Fitting a nanobody to the ribosomal silencing factor RsfS

A surface that mixes oily side chains with charged ones poses two problems at once: a binder must shield the first kind from water without leaving the second buried and unpaired. The site considered here, on the bacterial ribosomal silencing factor RsfS, is such a surface. Its strands and helices expose aromatic and aliphatic groups alongside acidic residues and a serine-bearing loop.

The target sequence is: MTRTKTETTPAPEPLLREEALARFAAAQVADNKGEDVVVLDVRGRSSVADFFVIGQGRSTRHVQGMVDKIQQALEARGARCLGVEGEAEGQWVLLDYDEVVVHLFYEPVRRFYDLEGLWREAPRLDLGTPGGAAAGD

The starting nanobody is: QVQLVESGGGLVQVGGSLRLSCVVSGSFFSIATMGWYRQAPGKRREMVADIRRSGTAKYAGSVKGRFTISRDNAKKTSYLQMNNVKPEDTGVYYCRLELFIDYWGQGTQVTVSS

Modelled complex:
């Protein structure tokens, strides 16, 4: 016996899937100063994903600057990014995590496409935002 | 702007084969689910097959083992290989690009002669 290490390592962070991953992704958008973050539950409505995470930045550069930080955080929780689209322009960036798709918009572009309006019947998850805090949403 | 153009429809004998193509112009092909739907006169449009970006395909029970969906992301094209066709396969076949916003082609007629 040449090694006697008794140090206890903390358990690794739980791997995130599905709704928990979507909520974590939304938190990362907010932590990187993304605004008006919502999560749409599109299970049974979309074949592309189970959840859409939607947020916006103040400029195309802000949107671009969030991408790497969000990817790093999600990778640390076991999420594999299948691809990124739109990053070069920063107007509508997609981060593809299979069951979760993250949409990062430059604000005027979000208003133009109105994805939330197209999916108005999809439930929104309660993220504990200031607009929903009083009701426990 | 995303546009979808189907081709390859026509008349085919019972038991024969036909290959449909759907060429997509515009962005986001690589993330989309590509689908083929069909509509016979007087019936609702029904799913035939779809293929996700992962390559995973799903088929309606009535076509399993006879039809194969595939995609070529470099050419932005979805294919439906129809083998051992039956009279009930007659209808207008529509290509669908399923994203956050759905896009449909104008359709291509397939007629199976008895």
């Amino acid at each position: 016996m040449t090694r006697t290490k008794t140090e206890t390592t903390p358990a690794p962070e739980p791997l995130l899937r599905e709704e928990a991953l979507a909520r974590f992704a939304a938190a990362q958008v907010a932590d990187n100063k993304g605004e008006d973050v919502v999560v749409l539950d599109v299970r049974g409505r979309s074949s592309v994903a189970d959840f859409f995470v939607i947020g916006q930045g103040r400029s195309t550069r802000h949107v671009q600057g969030m991408v790497d930080k969000i990817q790093q955080a999600l990778e640390a929780r076991g999420a594999r990014c299948l691809g990124v689209e739109g990053e070069a322009e920063g107007q509508w960036v997609l981060l593809d995590y299979d069951e979760v798709v993250v949409h990062l918009f430059y604000e005027p572009v979000r208003r133009f496409y109105d994805l939330e309006g197209l999916w108005r019947e999809a439930p929104r998850l309660d993220l504990g935002t200031p607009g929903g805090a009083a009701a426990g949403d | 702007q995303v546009q979808l153009v189907e081709s390859g429809g026509g008349l085919v004998q019972v038991g024969g084969s036909l290959r449909l193509s759907c060429v997509v112009s515009g962005s986001f092909f690589s993330i989309a689910t590509m689908g083929w739907y069909r509509q016979a006169p007087g019936k609702r449009r029904e799913m035939v097959a779809d293929i996700r970006r992962s390559g995973t395909a799903k088929y309606a029970g009535s076509v399993k083992g006879r039809f194969t969906i595939s995609r070529d992301n470099a050419k932005k094209t979805s294919y439906l290989q129809m083998n051992n066709v039956k009279p009930e396969d007659t209808g207008v076949y529509y290509c669908r690009l399923e994203l956050f916003i759905d896009y449909w082609g104008q359709g291509t007629q397939v007629t199976v002669s008895s």

Residues are numbered sequentially along each chain, without an antibody numbering scheme. All structures and binding changes here come from computed assessments of predicted interfaces, not from measurement.

In the starting design, CDR1 sets Phe28 against target Glu85, Trp92 and Leu94, and Ile31 against target Leu94 and Asp96. Arg53 of CDR2 forms a salt bridge with that aspartate, while binder Thr33 and Glu98 hydrogen-bond to target Ser47. Phe100 and Ile101 of CDR3 cover hydrophobic groups on the strands and helices. Each variant is compared with the parent, meaning the best design so far, and swaps always refer to the binder.

The pair F100L and I101W is expected to improve binding. The smaller Leu100 keeps target Phe52, Trp92, His103 and Leu115, giving up Leu94 and Val101 but reaching Phe105. Trp101 retains the helical contacts with target Tyr113, Leu115 and Leu118 and adds Trp92. Both positions stay hydrophobic, and this comparison cannot divide the credit. The variant becomes the parent.

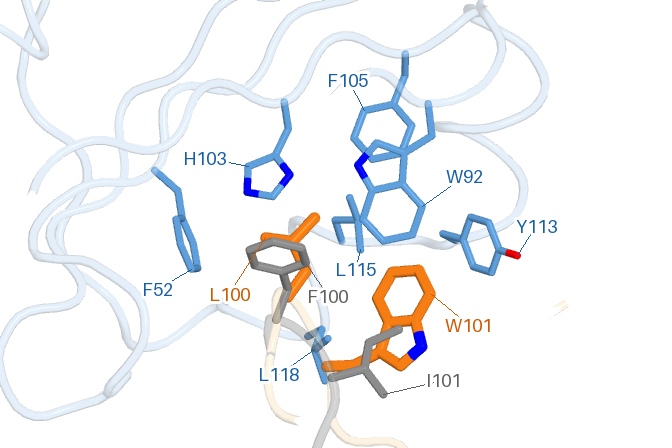
F100L and I101W near target Phe52, Trp92, Phe105 and Tyr113, with old side chains gray, new ones orange and target residues blue. Here and below, any dashes link polar atoms that lie close in one sampled model; the discussion ignores those that don't recur across predictions.

Introducing S30E and Y103Q sharply decreases predicted affinity. Binder Ser30 hydrogen-bonds to target Glu85, whereas glutamate puts a like charge beside it, a plausible source of repulsion. In CDR3, Gln103 loses the tyrosine's glancing contact with target Trp92, and elsewhere binder Arg53 no longer rests against target Asp96. The parent stands.

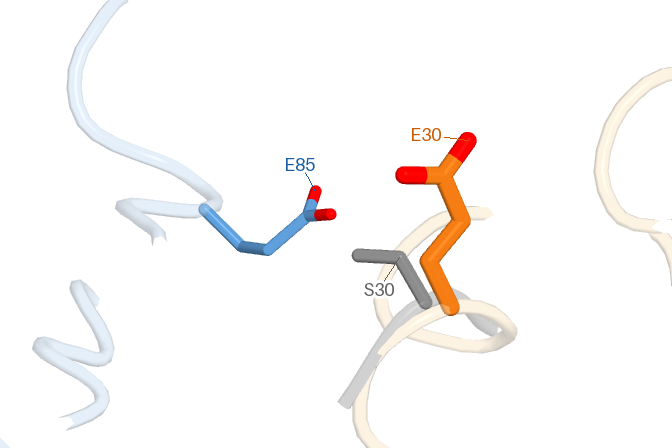
S30E beside target Glu85.

For modelled binding, F28M with L100N is strongly detrimental. The parent's Phe28 and Leu100 both cover hydrophobic surface, including target Trp92. The variant cannot be placed reliably, so its contacts are unknown. A polar amide probably suits that surface poorly, but losing the aromatic ring may also matter.

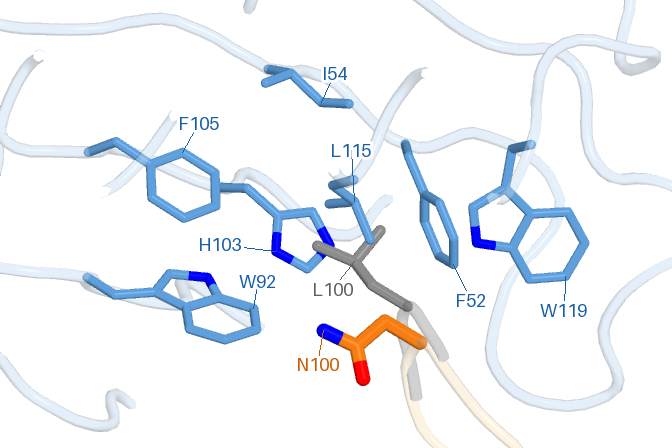
L100N among target Phe52, Trp92, His103 and Phe105.

I31Y is expected to strengthen binding. Like isoleucine, tyrosine in this CDR1 position touches target Glu85, Leu94 and Asp96, but it also reaches Gly83 and hydrogen-bonds to the backbone of Val84. A flat ring with a polar tip seems well matched to a strand offering both surface and a backbone partner. Binder Ser30 loses its bond to target Glu85, and binder Leu100 exchanges target Trp92 for Ile54. The swap is carried forward.

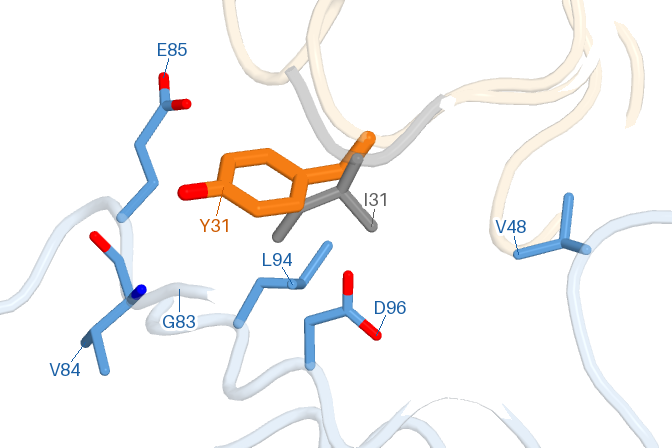
I31Y with target Gly83, Val84, Glu85, Leu94 and Asp96.

Introducing L100D greatly lowers computed affinity. Leucine lies among target Phe52, Ile54, His103 and Phe105, while the aspartate variant has no dependable bound arrangement. The likely cost is stripping water from a carboxylate to put it in largely nonpolar surroundings.

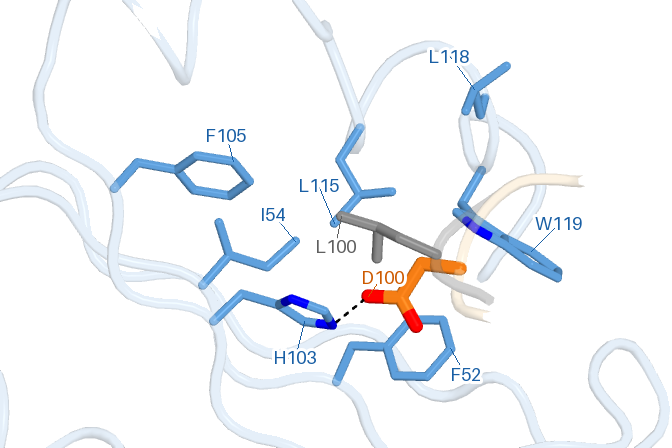
L100D among target Phe52, Ile54, His103 and Phe105.

For predicted binding, F28L is very harmful. Leucine still touches target Glu85, Trp92 and Leu94, but the hydrogen bond from its own backbone to Glu85 disappears. A new contact between binder Leu99 and target His103 does not compensate. Hydrophobicity alone appears insufficient here, and the ring may help position CDR1.

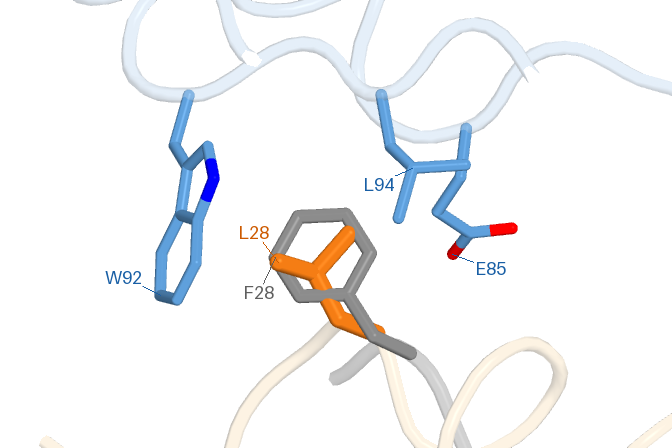
F28L against target Glu85, Trp92 and Leu94.

E98Y is expected to weaken binding severely. In the parent, this CDR3 glutamate hydrogen-bonds to target Ser46 and Ser47, including the latter's backbone, and forms a salt bridge with target Arg120. The variant's placement is uncertain, but a bulky neutral ring presumably cannot reproduce a carboxylate's polar network.

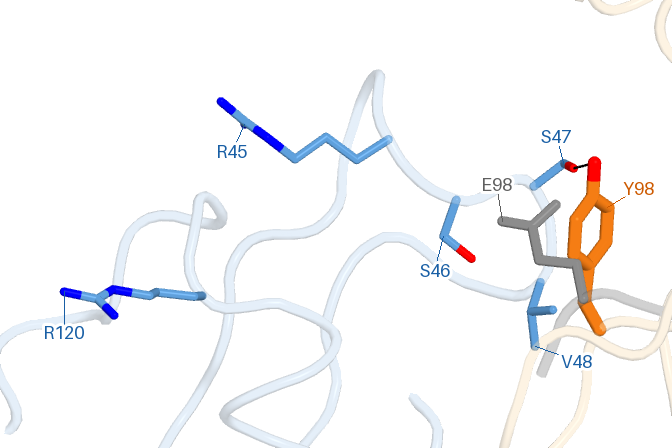
E98Y near target Ser46, Ser47, Val48 and Arg120.

Introducing F28Y and L100K cuts predicted affinity steeply. The first adds a hydroxyl to the ring lying against target Trp92 and Leu94, and the second brings a charge to the position facing target Phe52 and Ile54. No trustworthy complex emerges. Given the aspartate result, lysine is the likelier culprit, though the pairing leaves this open.

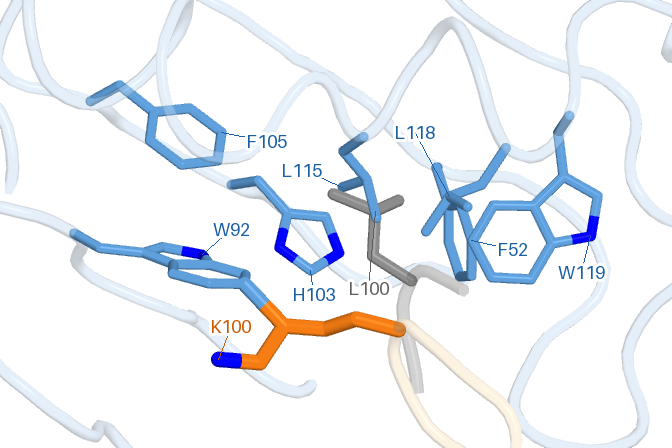
L100K among target Phe52, Trp92, His103 and Phe105.

For computed binding, S27N with Y31N is highly unfavorable. Binder position 27 only grazes target Glu85 with either side chain. Asn31 keeps target Leu94 but loses the tyrosine's other contacts, including the bond to Val84, which makes it the more probable cause.

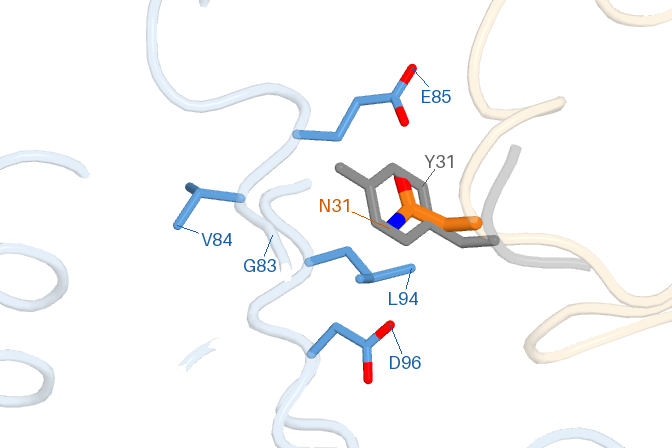
Y31N with target Gly83, Val84, Glu85 and Leu94.

Y31A with L99S is expected to weaken binding greatly. Ala31 reaches only target Leu94 and Asp96, and in CDR3 Ser99 trades leucine's contact with target Trp92 for a faint one with Val48. The nanobody shifts, with its Phe29 taking up target Glu85 and Trp92 in place of Phe28. Shrinking both side chains may remove support for the original seating.

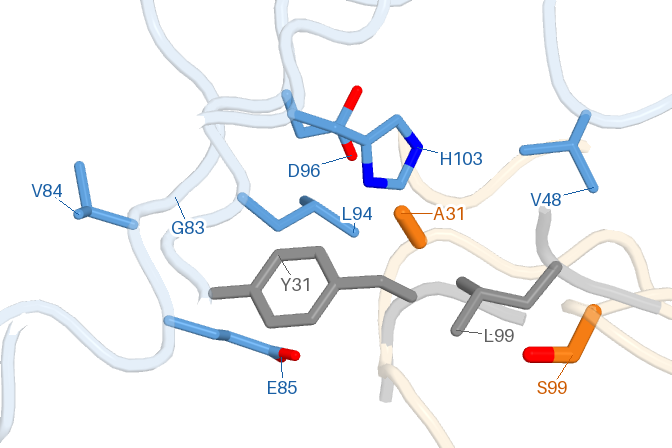
Y31A and L99S near target Val48, Glu85, Leu94 and Asp96.

Introducing R52Y into CDR2 decreases predicted affinity. Tyrosine still lies against target Ser47 but lacks arginine's hydrogen bond to its backbone. Binder Thr33 and Glu98 also lose some contact with that target loop, and binder Arg53 loses its bond to target Asp98. These losses apparently outweigh a new bond from the backbone of binder Gln1 to target Tyr113.

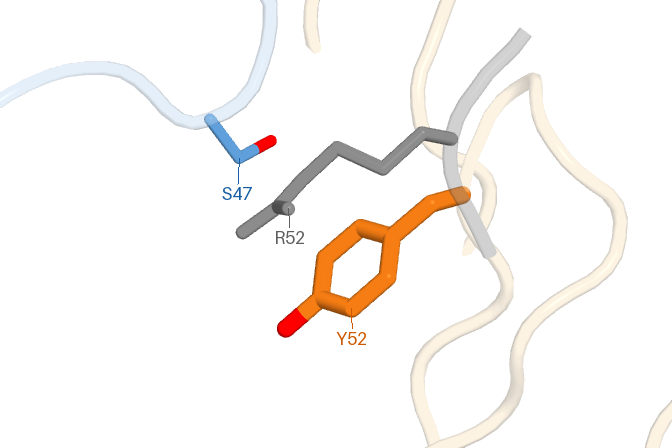
R52Y beside target Ser47.

For modelled binding, Y31R is strongly detrimental. Arginine gains a salt bridge with target Asp96 and bonds to the backbones of Val48 and Asp98, but binder Arg53 loses those same backbone bonds. The tyrosine's contacts with target Gly83, Val84 and Glu85 vanish too. The new arginine seems to compete for partners that are already satisfied.

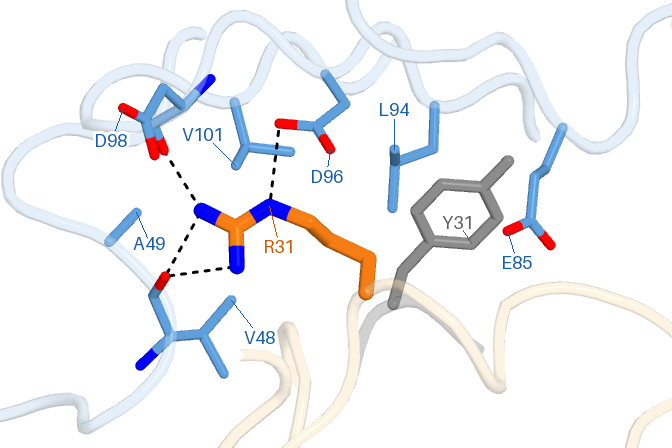
Y31R near target Val48, Leu94, Asp96 and Asp98.

L100F with D102G is expected to impair binding severely. In CDR3, this returns a ring to the position facing target Phe52 and Ile54 and removes the salt bridge from binder Asp102 to target Arg120. The bound geometry is unresolved. Since the starting design accommodates Phe100, the lost charge or glycine's flexibility may contribute.

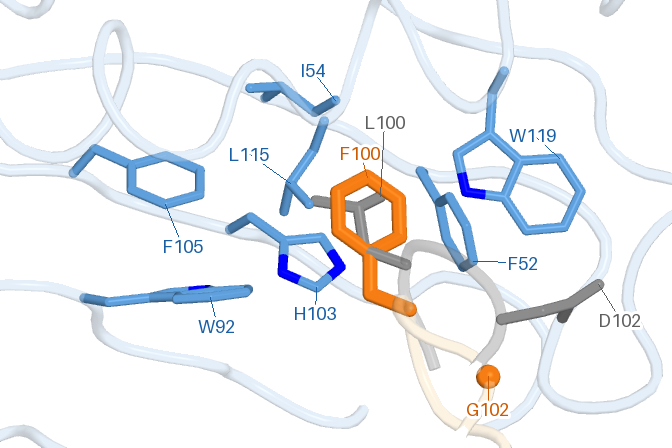
L100F and D102G, shown with target Phe52, Ile54, His103 and Trp119.

Introducing Y31L greatly reduces computed affinity. Leucine touches target Glu85, Leu94 and Asp96, as the original isoleucine does, and binder Ser30 regains its bond to Glu85. Target Gly83 and Val84 are no longer engaged, which supports the inference that tyrosine's advantage lies in reaching them.

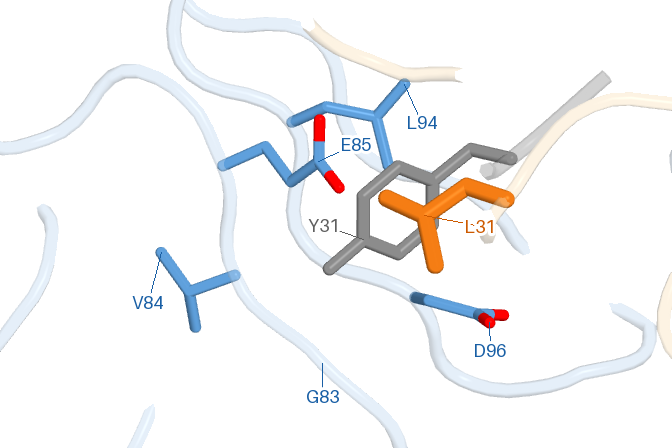
Y31L with target Gly83, Val84, Glu85 and Leu94.

For predicted binding, W101I is beneficial. The restored isoleucine keeps target Trp92, Tyr113 and Leu118 and adds Leu115, which tryptophan misses in this parent, while binder Leu100 recovers target Trp92. A compact side chain may let CDR3 settle more closely, although binder Glu98 loses target Ser46 and binder Arg52 loses some contact with target Ser47. This variant becomes the parent. It suggests that F100L drove the earlier paired gain, with the caution that binder position 31 has changed in between.

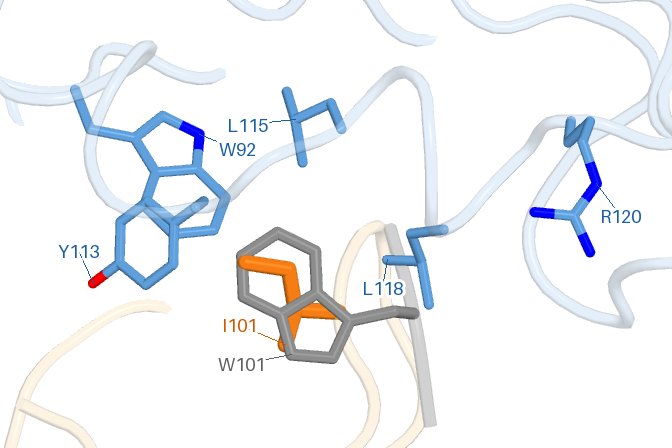
W101I near target Trp92, Tyr113, Leu115 and Leu118.

T33I with E98G is expected to weaken binding sharply. Thr33 in CDR1 and Glu98 in CDR3 both hydrogen-bond to target Ser47, and neither replacement has a side chain able to do so. The variant finds no convincing position, plausibly because this polar anchor is gone.

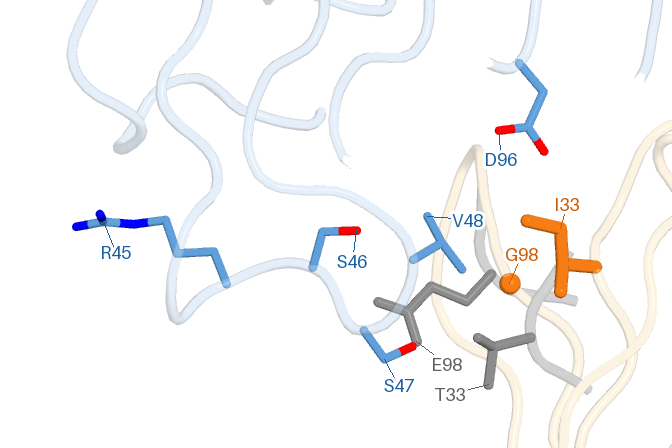
T33I and E98G near target Ser46, Ser47 and Val48.

Introducing F28L and L99F causes a large fall in predicted affinity. Both parent residues touch target Leu94, and Phe28 also covers target Glu85 and Trp92. The new contacts cannot be read reliably. F28L is already costly alone in the preceding parent, and a ring at binder position 99 does not rescue it.

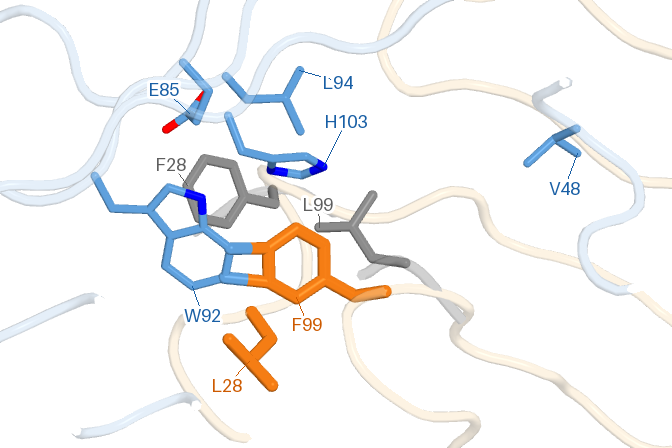
F28L and L99F near target Glu85, Trp92, Leu94 and His103.

For computed binding, Y31E with L100F is very damaging. Glutamate replaces the tyrosine beside target Glu85 and Asp96, inviting repulsion. Phenylalanine replaces a leucine now surrounded by target Phe52, Ile54, Trp92, His103, Phe105, Leu115 and Trp119. The complex is too uncertain to interpret, and the two effects cannot be separated.

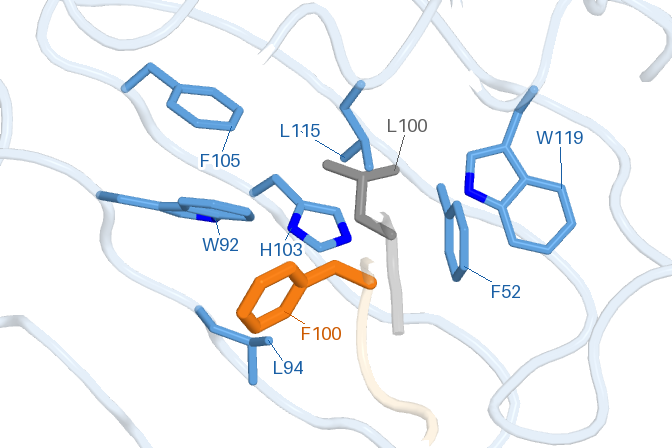
L100F among target Phe52, Trp92, His103 and Trp119.

The best design is the parent produced by W101I. It differs from the start only by I31Y and F100L, has a confidently modelled interface, and is predicted to bind far better.

Its sequence is: QVQLVESGGGLVQVGGSLRLSCVVSGSFFSYATMGWYRQAPGKRREMVADIRRSGTAKYAGSVKGRFTISRDNAKKTSYLQMNNVKPEDTGVYYCRLELLIDYWGQGTQVTVSS

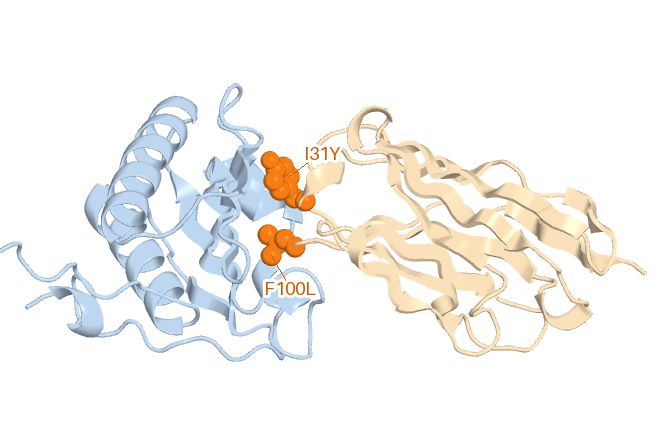
The whole final complex, with the target pale blue, the binder pale orange and the side chains introduced by I31Y and F100L as orange spheres.

The predictions favor a binder that meets the hydrophobic part of RsfS with compact aliphatic side chains: leucine at position 100, among target Phe52, Ile54 and Phe105, and isoleucine at 101, against target Tyr113, Leu115 and Leu118. Along the strands they favor aromatics, with binder Phe28 over target Trp92 and Leu94 and binder Tyr31 reaching the backbone of target Val84. At the polar margin they favor keeping binder Thr33, Arg52 and Glu98 near target Ser47, and binder Arg53 paired with target Asp96, although Thr33 is never changed alone and Arg53 is never changed at all.

On the binder, the predictions argue against charge at position 100, smaller side chains at 28 or 31, and loss of the carboxylate at 98. They also disfavor an arginine at 31 that duplicates its neighbor's work and, on the weaker evidence of paired swaps, acidic residues facing target Glu85.